User: The target is bacterial holo-[acyl-carrier-protein] synthase.

Target sequence: MIAGVGVDICSVDRMAAMITRHPGIVARLFTPAESEGRTTEQLAARFAAKEALAKALGAPAGLGWHEVKVMTGDDGAPTMVLSGGVAARAAQLRIGRVHLSMSHDGGLATAFVVCEEHQ

Starting minibinder sequence: MSEIEKSLKEILEESKRTGISIKVPVMQFLLDNAVSDDSIDAAIEKFEKEGPDGQAIAEALRRFR

Here is the predicted structure of the unmutated complex.
Amino acid sequence: MIAGVGVDICSVDRMAAMITRHPGIVARLFTPAESEGRTTEQLAARFAAKEALAKALGAPAGLGWHEVKVMTGDDGAPTMVLSGGVAARAAQLRIGRVHLSMSHDGGLATAFVVCEEHQ
Amino acid sequence: MSEIEKSLKEILEESKRTGISIKVPVMQFLLDNAVSDDSIDAAIEKFEKEGPDGQAIAEALRRFR
């Protein structure tokens, strides 16, 4: 059963400008494993993914940026690794699987998240 | 209404027109203007009481901290 869905859209140019003017923001939003070697388009999509997950969890207060990690699976497809308060919220909602799709085009990055209940 | 509160409301109104999230614009605004922790806390307290729109602004501010 679907427990929640979320979508988010992030401007690539605005993300790029913020990183250029405030490079320390990358470490606030992403772990080194998430950000190393990634383009701004890829970072914008991953930011959108974290926001989409937060929405799918019902937008609870106090979710940390590093508690949602967007990683690359063995097949090259993106995966989400949850920890801390985000993992606790997911457990509270009985979430067993998290699905993620990301895209970017036309200066925008988007992410779509579907959370499924445990069987 | 303070200049900070006014700017945050303008960011939200633009987001409503475009459908693009306020999170990055809020972070950029706070960083560009070196907004103090005290001013951020005051804005959170005010906005969290102003319905769903205010709660969206407050959440973006909390995530920045």

Expert: All structures and binding changes discussed here are computed predictions, with no measurements behind them.

User: The binder's D32, in helix 2, forms a salt bridge with target R21 and a hydrogen bond with target H22. What does D32W do?

Expert: It is predicted to diminish binding sharply, so the starting design remains the baseline. The mutant cannot be placed reliably on the target, which leaves its contacts unknown. Tryptophan has no negative charge to pair with R21, and its bulk may fit poorly at this polar spot.

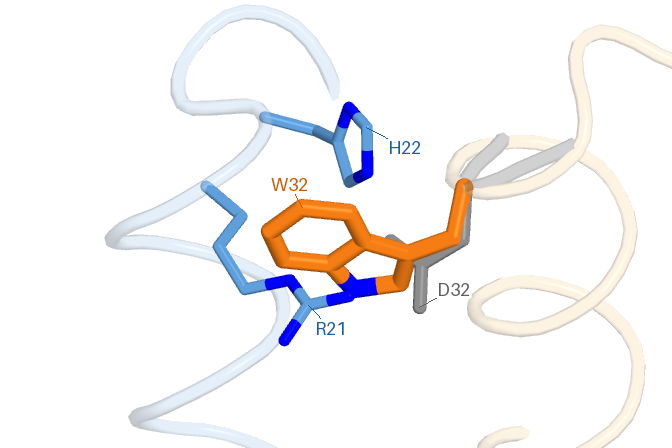
D32W is overlaid on the baseline pose, with the old side chain gray, the new one orange, and target R21 and H22 blue. The close-ups each come from a single predicted structure, whose polar contacts are dashed; the discussion ignores those that don't recur across predictions.

User: I20, in a binder loop, rests against target L108. How does I20F fare?

Expert: It is predicted to be tolerated, with no real change, and is not carried forward. F20 keeps target L108 and adds target S11, while the binder's L31 loses touch with target M18. The gain and the loss may offset each other.

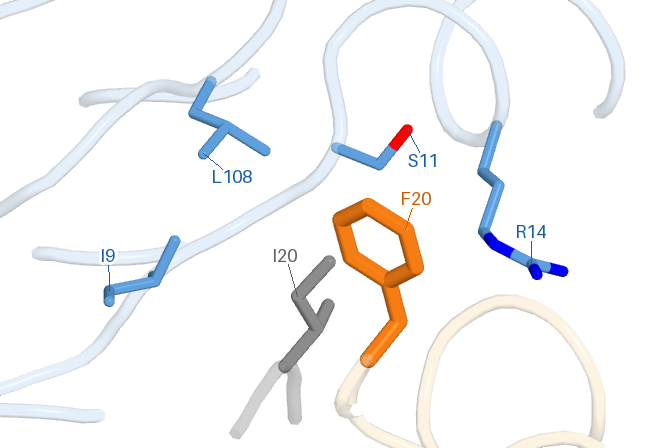
I20F is shown with target I9, S11, R14 and L108.

User: What about V24E? This valine in binder helix 2 nestles among target R14, M15, M18 and F47.

Expert: The calculation disfavors it and yields no dependable binding arrangement. Although R14 offers a positive charge nearby, the other neighbors are nonpolar, so the likely cost is stripping water from a carboxylate to put it in a greasy pocket.

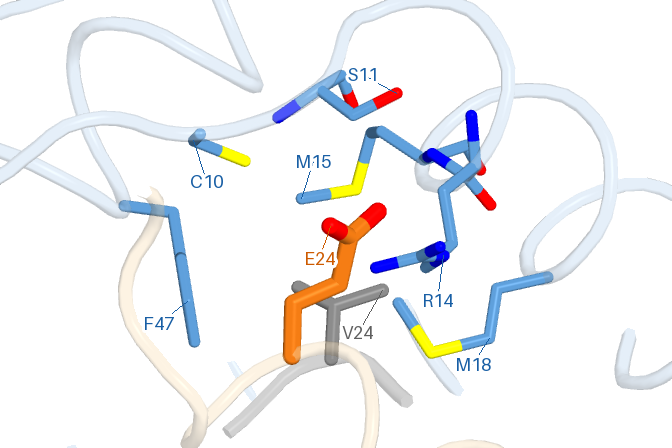
V24E appears among target R14, M15, M18 and F47.

User: L31, also in binder helix 2, lies against target M18, H22 and I25. What happens with L31S?

Expert: This mutant is far inferior by the score, and its position on the target is uncertain. Serine is small and polar, so it probably leaves bare the largely hydrophobic patch that leucine covers.

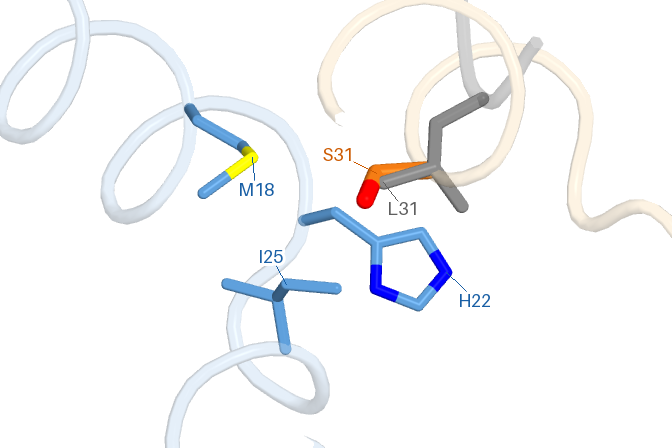
L31S is shown beside target M18, H22 and I25.

User: Suppose the binder's D32, the partner of target R21 and H22, becomes serine. How does D32S compare?

Expert: D32S is predicted to be damaging, and no trustworthy pose emerges. Serine can form hydrogen bonds but no salt bridge. Since a small replacement loses ground as well as a large one, the missing charge may matter apart from any crowding.

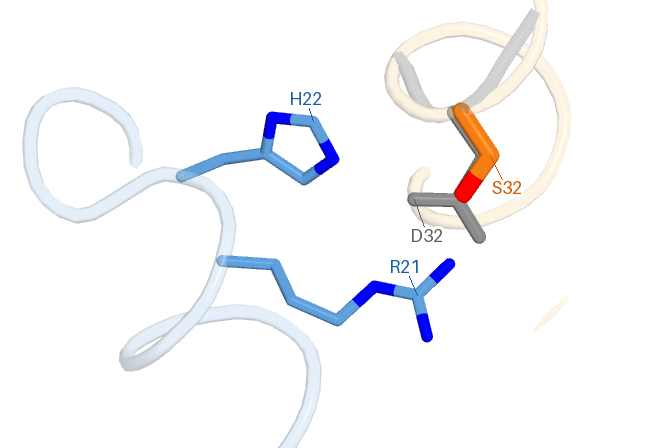
D32S is superimposed on the baseline pose near target R21 and H22.

User: R63 in binder helix 4 makes a salt bridge with target E51 and a hydrogen bond to the backbone of target L63. It also leans on target W65 and hydrogen-bonds to it through its own backbone. What does R63A do?

Expert: It is predicted to diminish binding. The mutant's contacts are unresolved, but alanine could preserve only the backbone bond and a little packing. Losing arginine's charge and reach is the plausible cause.

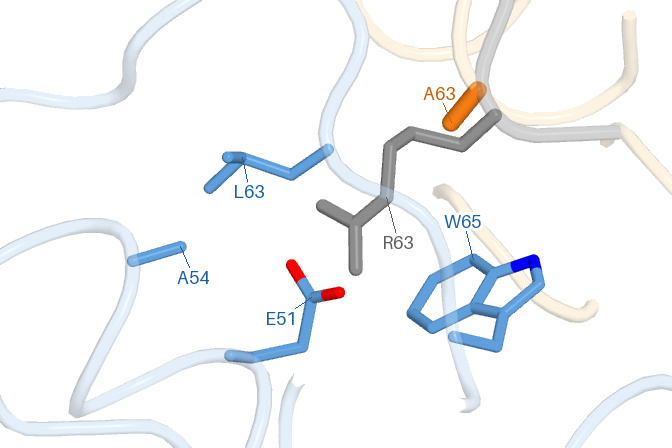
R63A is drawn with target E51, A54, L63 and W65.

User: Back at the binder's V24, surrounded by target R14, M15, M18 and F47, what comes of V24M?

Expert: The mutant is level with the baseline by the score, so valine stays. M24 touches the same target residues, and the binder's M27 picks up target W65. Set beside V24E, this suggests that the pocket accepts a longer side chain if it is nonpolar, without rewarding the extra length.

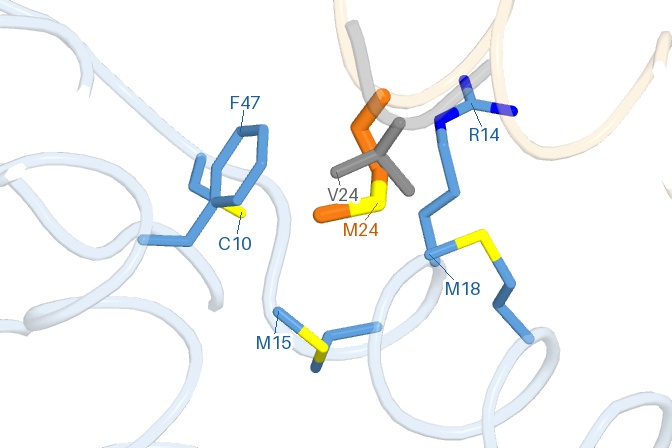
V24M is shown amid target R14, M15, M18 and F47.

User: And L31V, where the binder's leucine meets target M18, H22 and I25?

Expert: Valine is disfavored by the calculation, though less severely than serine, and the mutant has no well-defined placement. Nonpolar character alone seems insufficient. Valine is shorter than leucine, and its branching next to the backbone suits a helix less well.

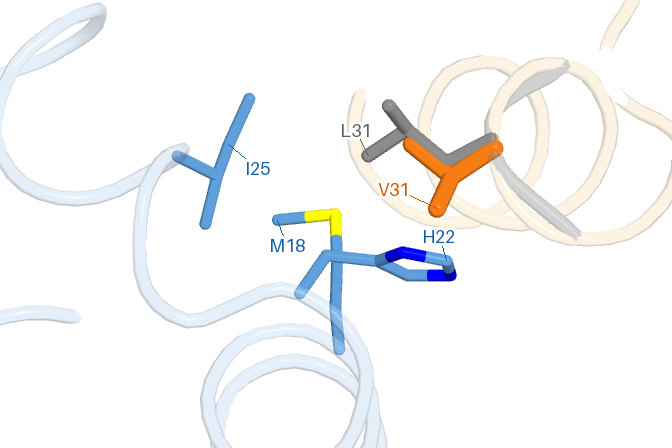
L31V is laid over the baseline pose beside target M18, H22 and I25.

User: What if the binder's D32, paired with target R21 and H22, is lengthened by D32E?

Expert: That is predicted to diminish binding, and the modelled complex is too uncertain to read contacts from. Glutamate keeps the charge but carries it one carbon farther out, so the site appears to depend on geometry as well as charge.

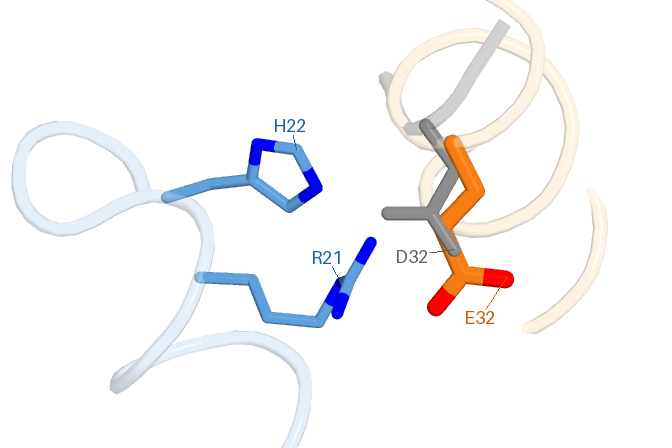
D32E appears next to target R21 and H22.

User: I22, in binder helix 2, has no consistent contact with the target. What is the effect of I22M?

Expert: It is predicted to boost binding greatly, and this mutant becomes the baseline. M22 has no consistent target contact either, but the binder's I20 now reaches target I9 and C10 as well as L108. Methionine may alter the binder's internal packing so that the neighboring loop settles against the target strand, although the contacts do not establish that mechanism.

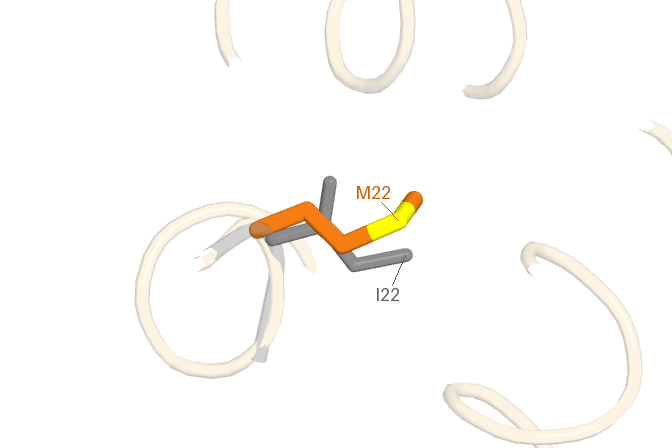
I22M is shown with no target residue near enough to draw.

User: With M22 in place, how does Q28R do? The glutamine, in binder helix 2, touches target M18.

Expert: The calculation strongly disfavors it, and no reliable docking arrangement results. Target R14 and R21 lie near this position, so an added arginine may be repelled. Its greater length could also disturb the fit against M18.

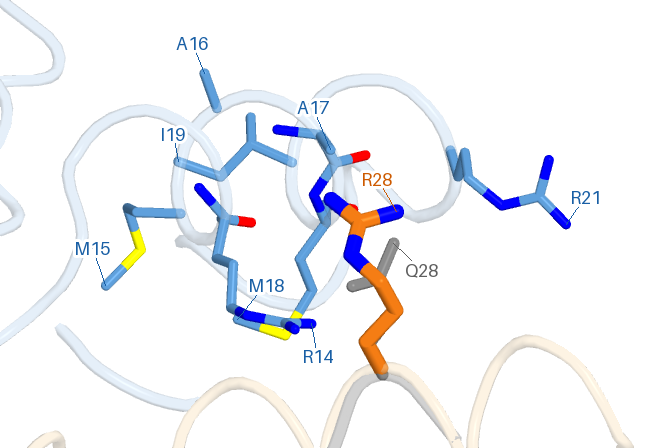
Q28R is overlaid on the baseline pose near target R14, A17, M18 and R21.

User: In this baseline, the binder's D32 has its salt bridge to target R21 and both side-chain and backbone hydrogen bonds to target H22. What does D32E do here?

Expert: It is again inferior by the score, so aspartate stays. This time the contacts can be read: E32 keeps the R21 salt bridge but loses the bonds to H22. The binder's Q28 gains a hydrogen bond to target R14, which apparently does not compensate. Aspartate's shorter reach probably lets it engage R21 and H22 together.

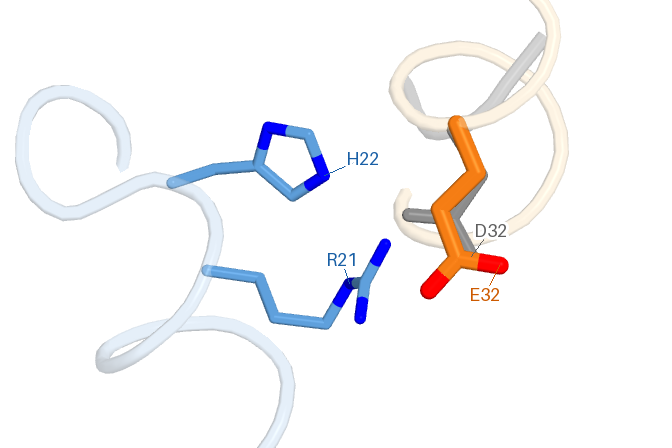
D32E in the M22 background is drawn with target R21 and H22.

User: The binder's R63 still pairs with target E51 and holds target W65 through packing and a backbone hydrogen bond. How about R63L?

Expert: This mutation is predicted to be very damaging, leaving the binder's placement in doubt. Leucine could in principle lie against tryptophan, but like alanine it offers nothing to E51. Both results point toward a need for a long, positively charged side chain.

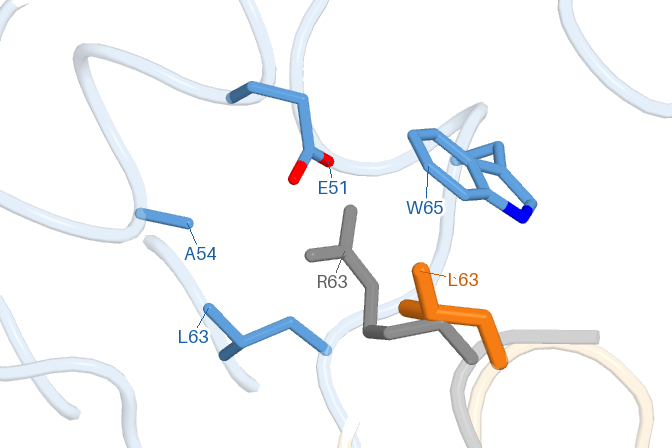
R63L is superimposed on the baseline pose with target E51, A54, L63 and W65.

User: M27 in binder helix 2 sits against target M18, L29 and F47. What follows from M27V?

Expert: Binding is predicted to diminish steeply, and the calculation settles on no convincing pose. Valine is probably too short to span this hydrophobic hollow, and it is also a poorer helix former than methionine.

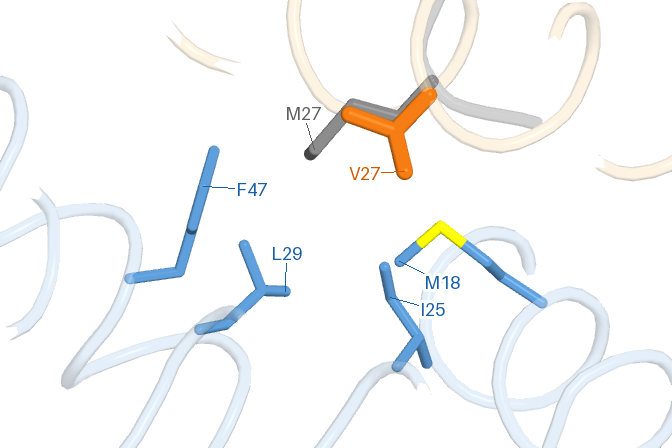
M27V is shown among target M18, I25, L29 and F47.

User: R65, at the binder's C-terminal tail, only grazes target R28. What does R65E do?

Expert: By the score it is far inferior, with no dependable structure for the complex. So slight a contact does not explain so large a drop, especially as glutamate might be expected to attract R28. The charge reversal may upset interactions within the binder, but that is a guess.

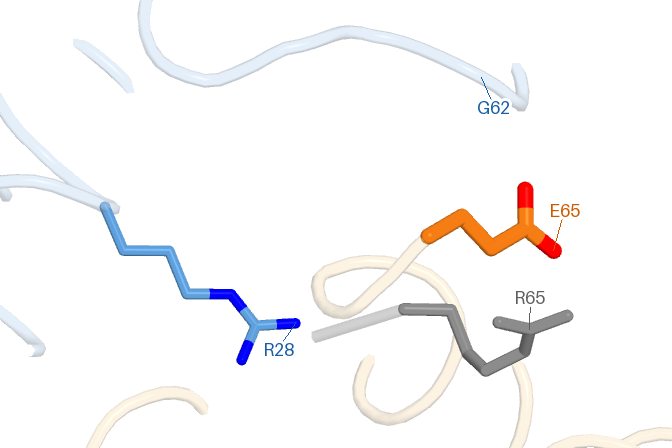
R65E is laid onto the baseline pose near target R28 and G62.

User: The binder's loop residue I20 now touches target I9, C10 and L108. How does I20L compare?

Expert: It is disfavored by the calculation, so isoleucine is retained. L20 keeps only target I9, and a new salt bridge between binder E14 and target R14 does not appear to make up the difference. Leucine and isoleucine are the same size, which implicates shape. Phenylalanine, tolerated in the starting background, does keep its hold on L108.

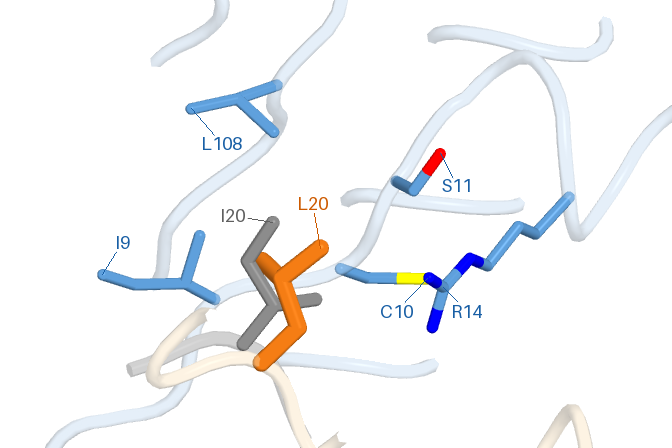
I20L appears with target I9, C10, R14 and L108.

User: What about M27F, at the binder methionine that contacts target M18, L29 and F47?

Expert: It is predicted to be advantageous and joins I22M in the baseline. F27 keeps target L29 and F47, gives up M18 and gains W65. A large, rigid ring probably fills the space by the target's aromatic side chains more fully, which also fits the poor showing of the smaller valine.

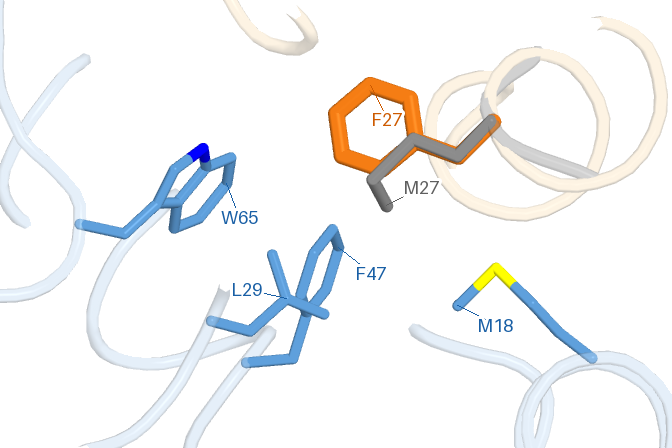
M27F is drawn with target M18, L29, F47 and W65.

User: Which design comes out best overall?

Expert: The one carrying I22M and M27F, which is far superior to the start by the score and has a confidently predicted interface. Its modelled contacts include a salt bridge from binder E14 to target R14 and a backbone-to-backbone hydrogen bond from binder S21 to target I9.

Its sequence is: MSEIEKSLKEILEESKRTGISMKVPVFQFLLDNAVSDDSIDAAIEKFEKEGPDGQAIAEALRRFR

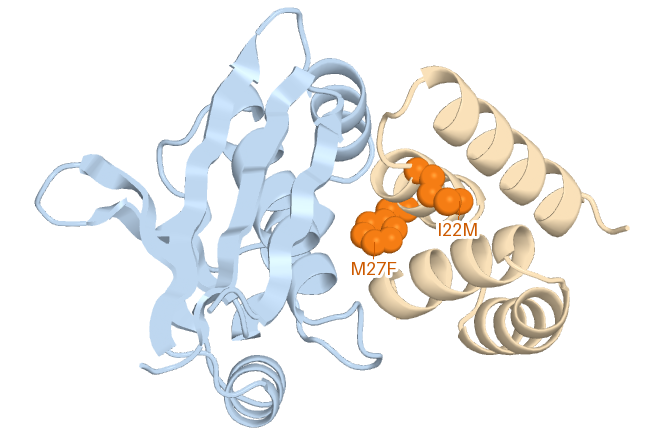
The whole complex shows the target in pale blue and the binder in pale orange, with the changed side chains M22 and F27 as orange spheres.

User: What does this target want from a binder?

Expert: The predictions favor a nonpolar face on binder helix 2, laid over the target surface around M18, I25, L29 and F47. That means valine or methionine at 24, a large side chain at 27 with phenylalanine the best tried, and leucine at 31. They also favor isoleucine at binder position 20, against target I9, C10 and L108, and methionine at 22, which seems to help indirectly.

Around this core, the calculation prefers well-placed charges: the short binder D32 for target R21 and H22, and the long binder R63 for target E51 and W65. Binder K23 also pairs with target E51, and binder P25 and F64 meet target R14 and R28 respectively, though no mutant tests their importance.

On the binder, the predictions argue against a negative charge at 24, smaller side chains at 27 or 31, leucine at 20, arginine at 28, glutamate at 65, and replacing D32 or R63. Even swaps that preserve charge or hydrophobicity can diminish predicted binding here when they change length or branching.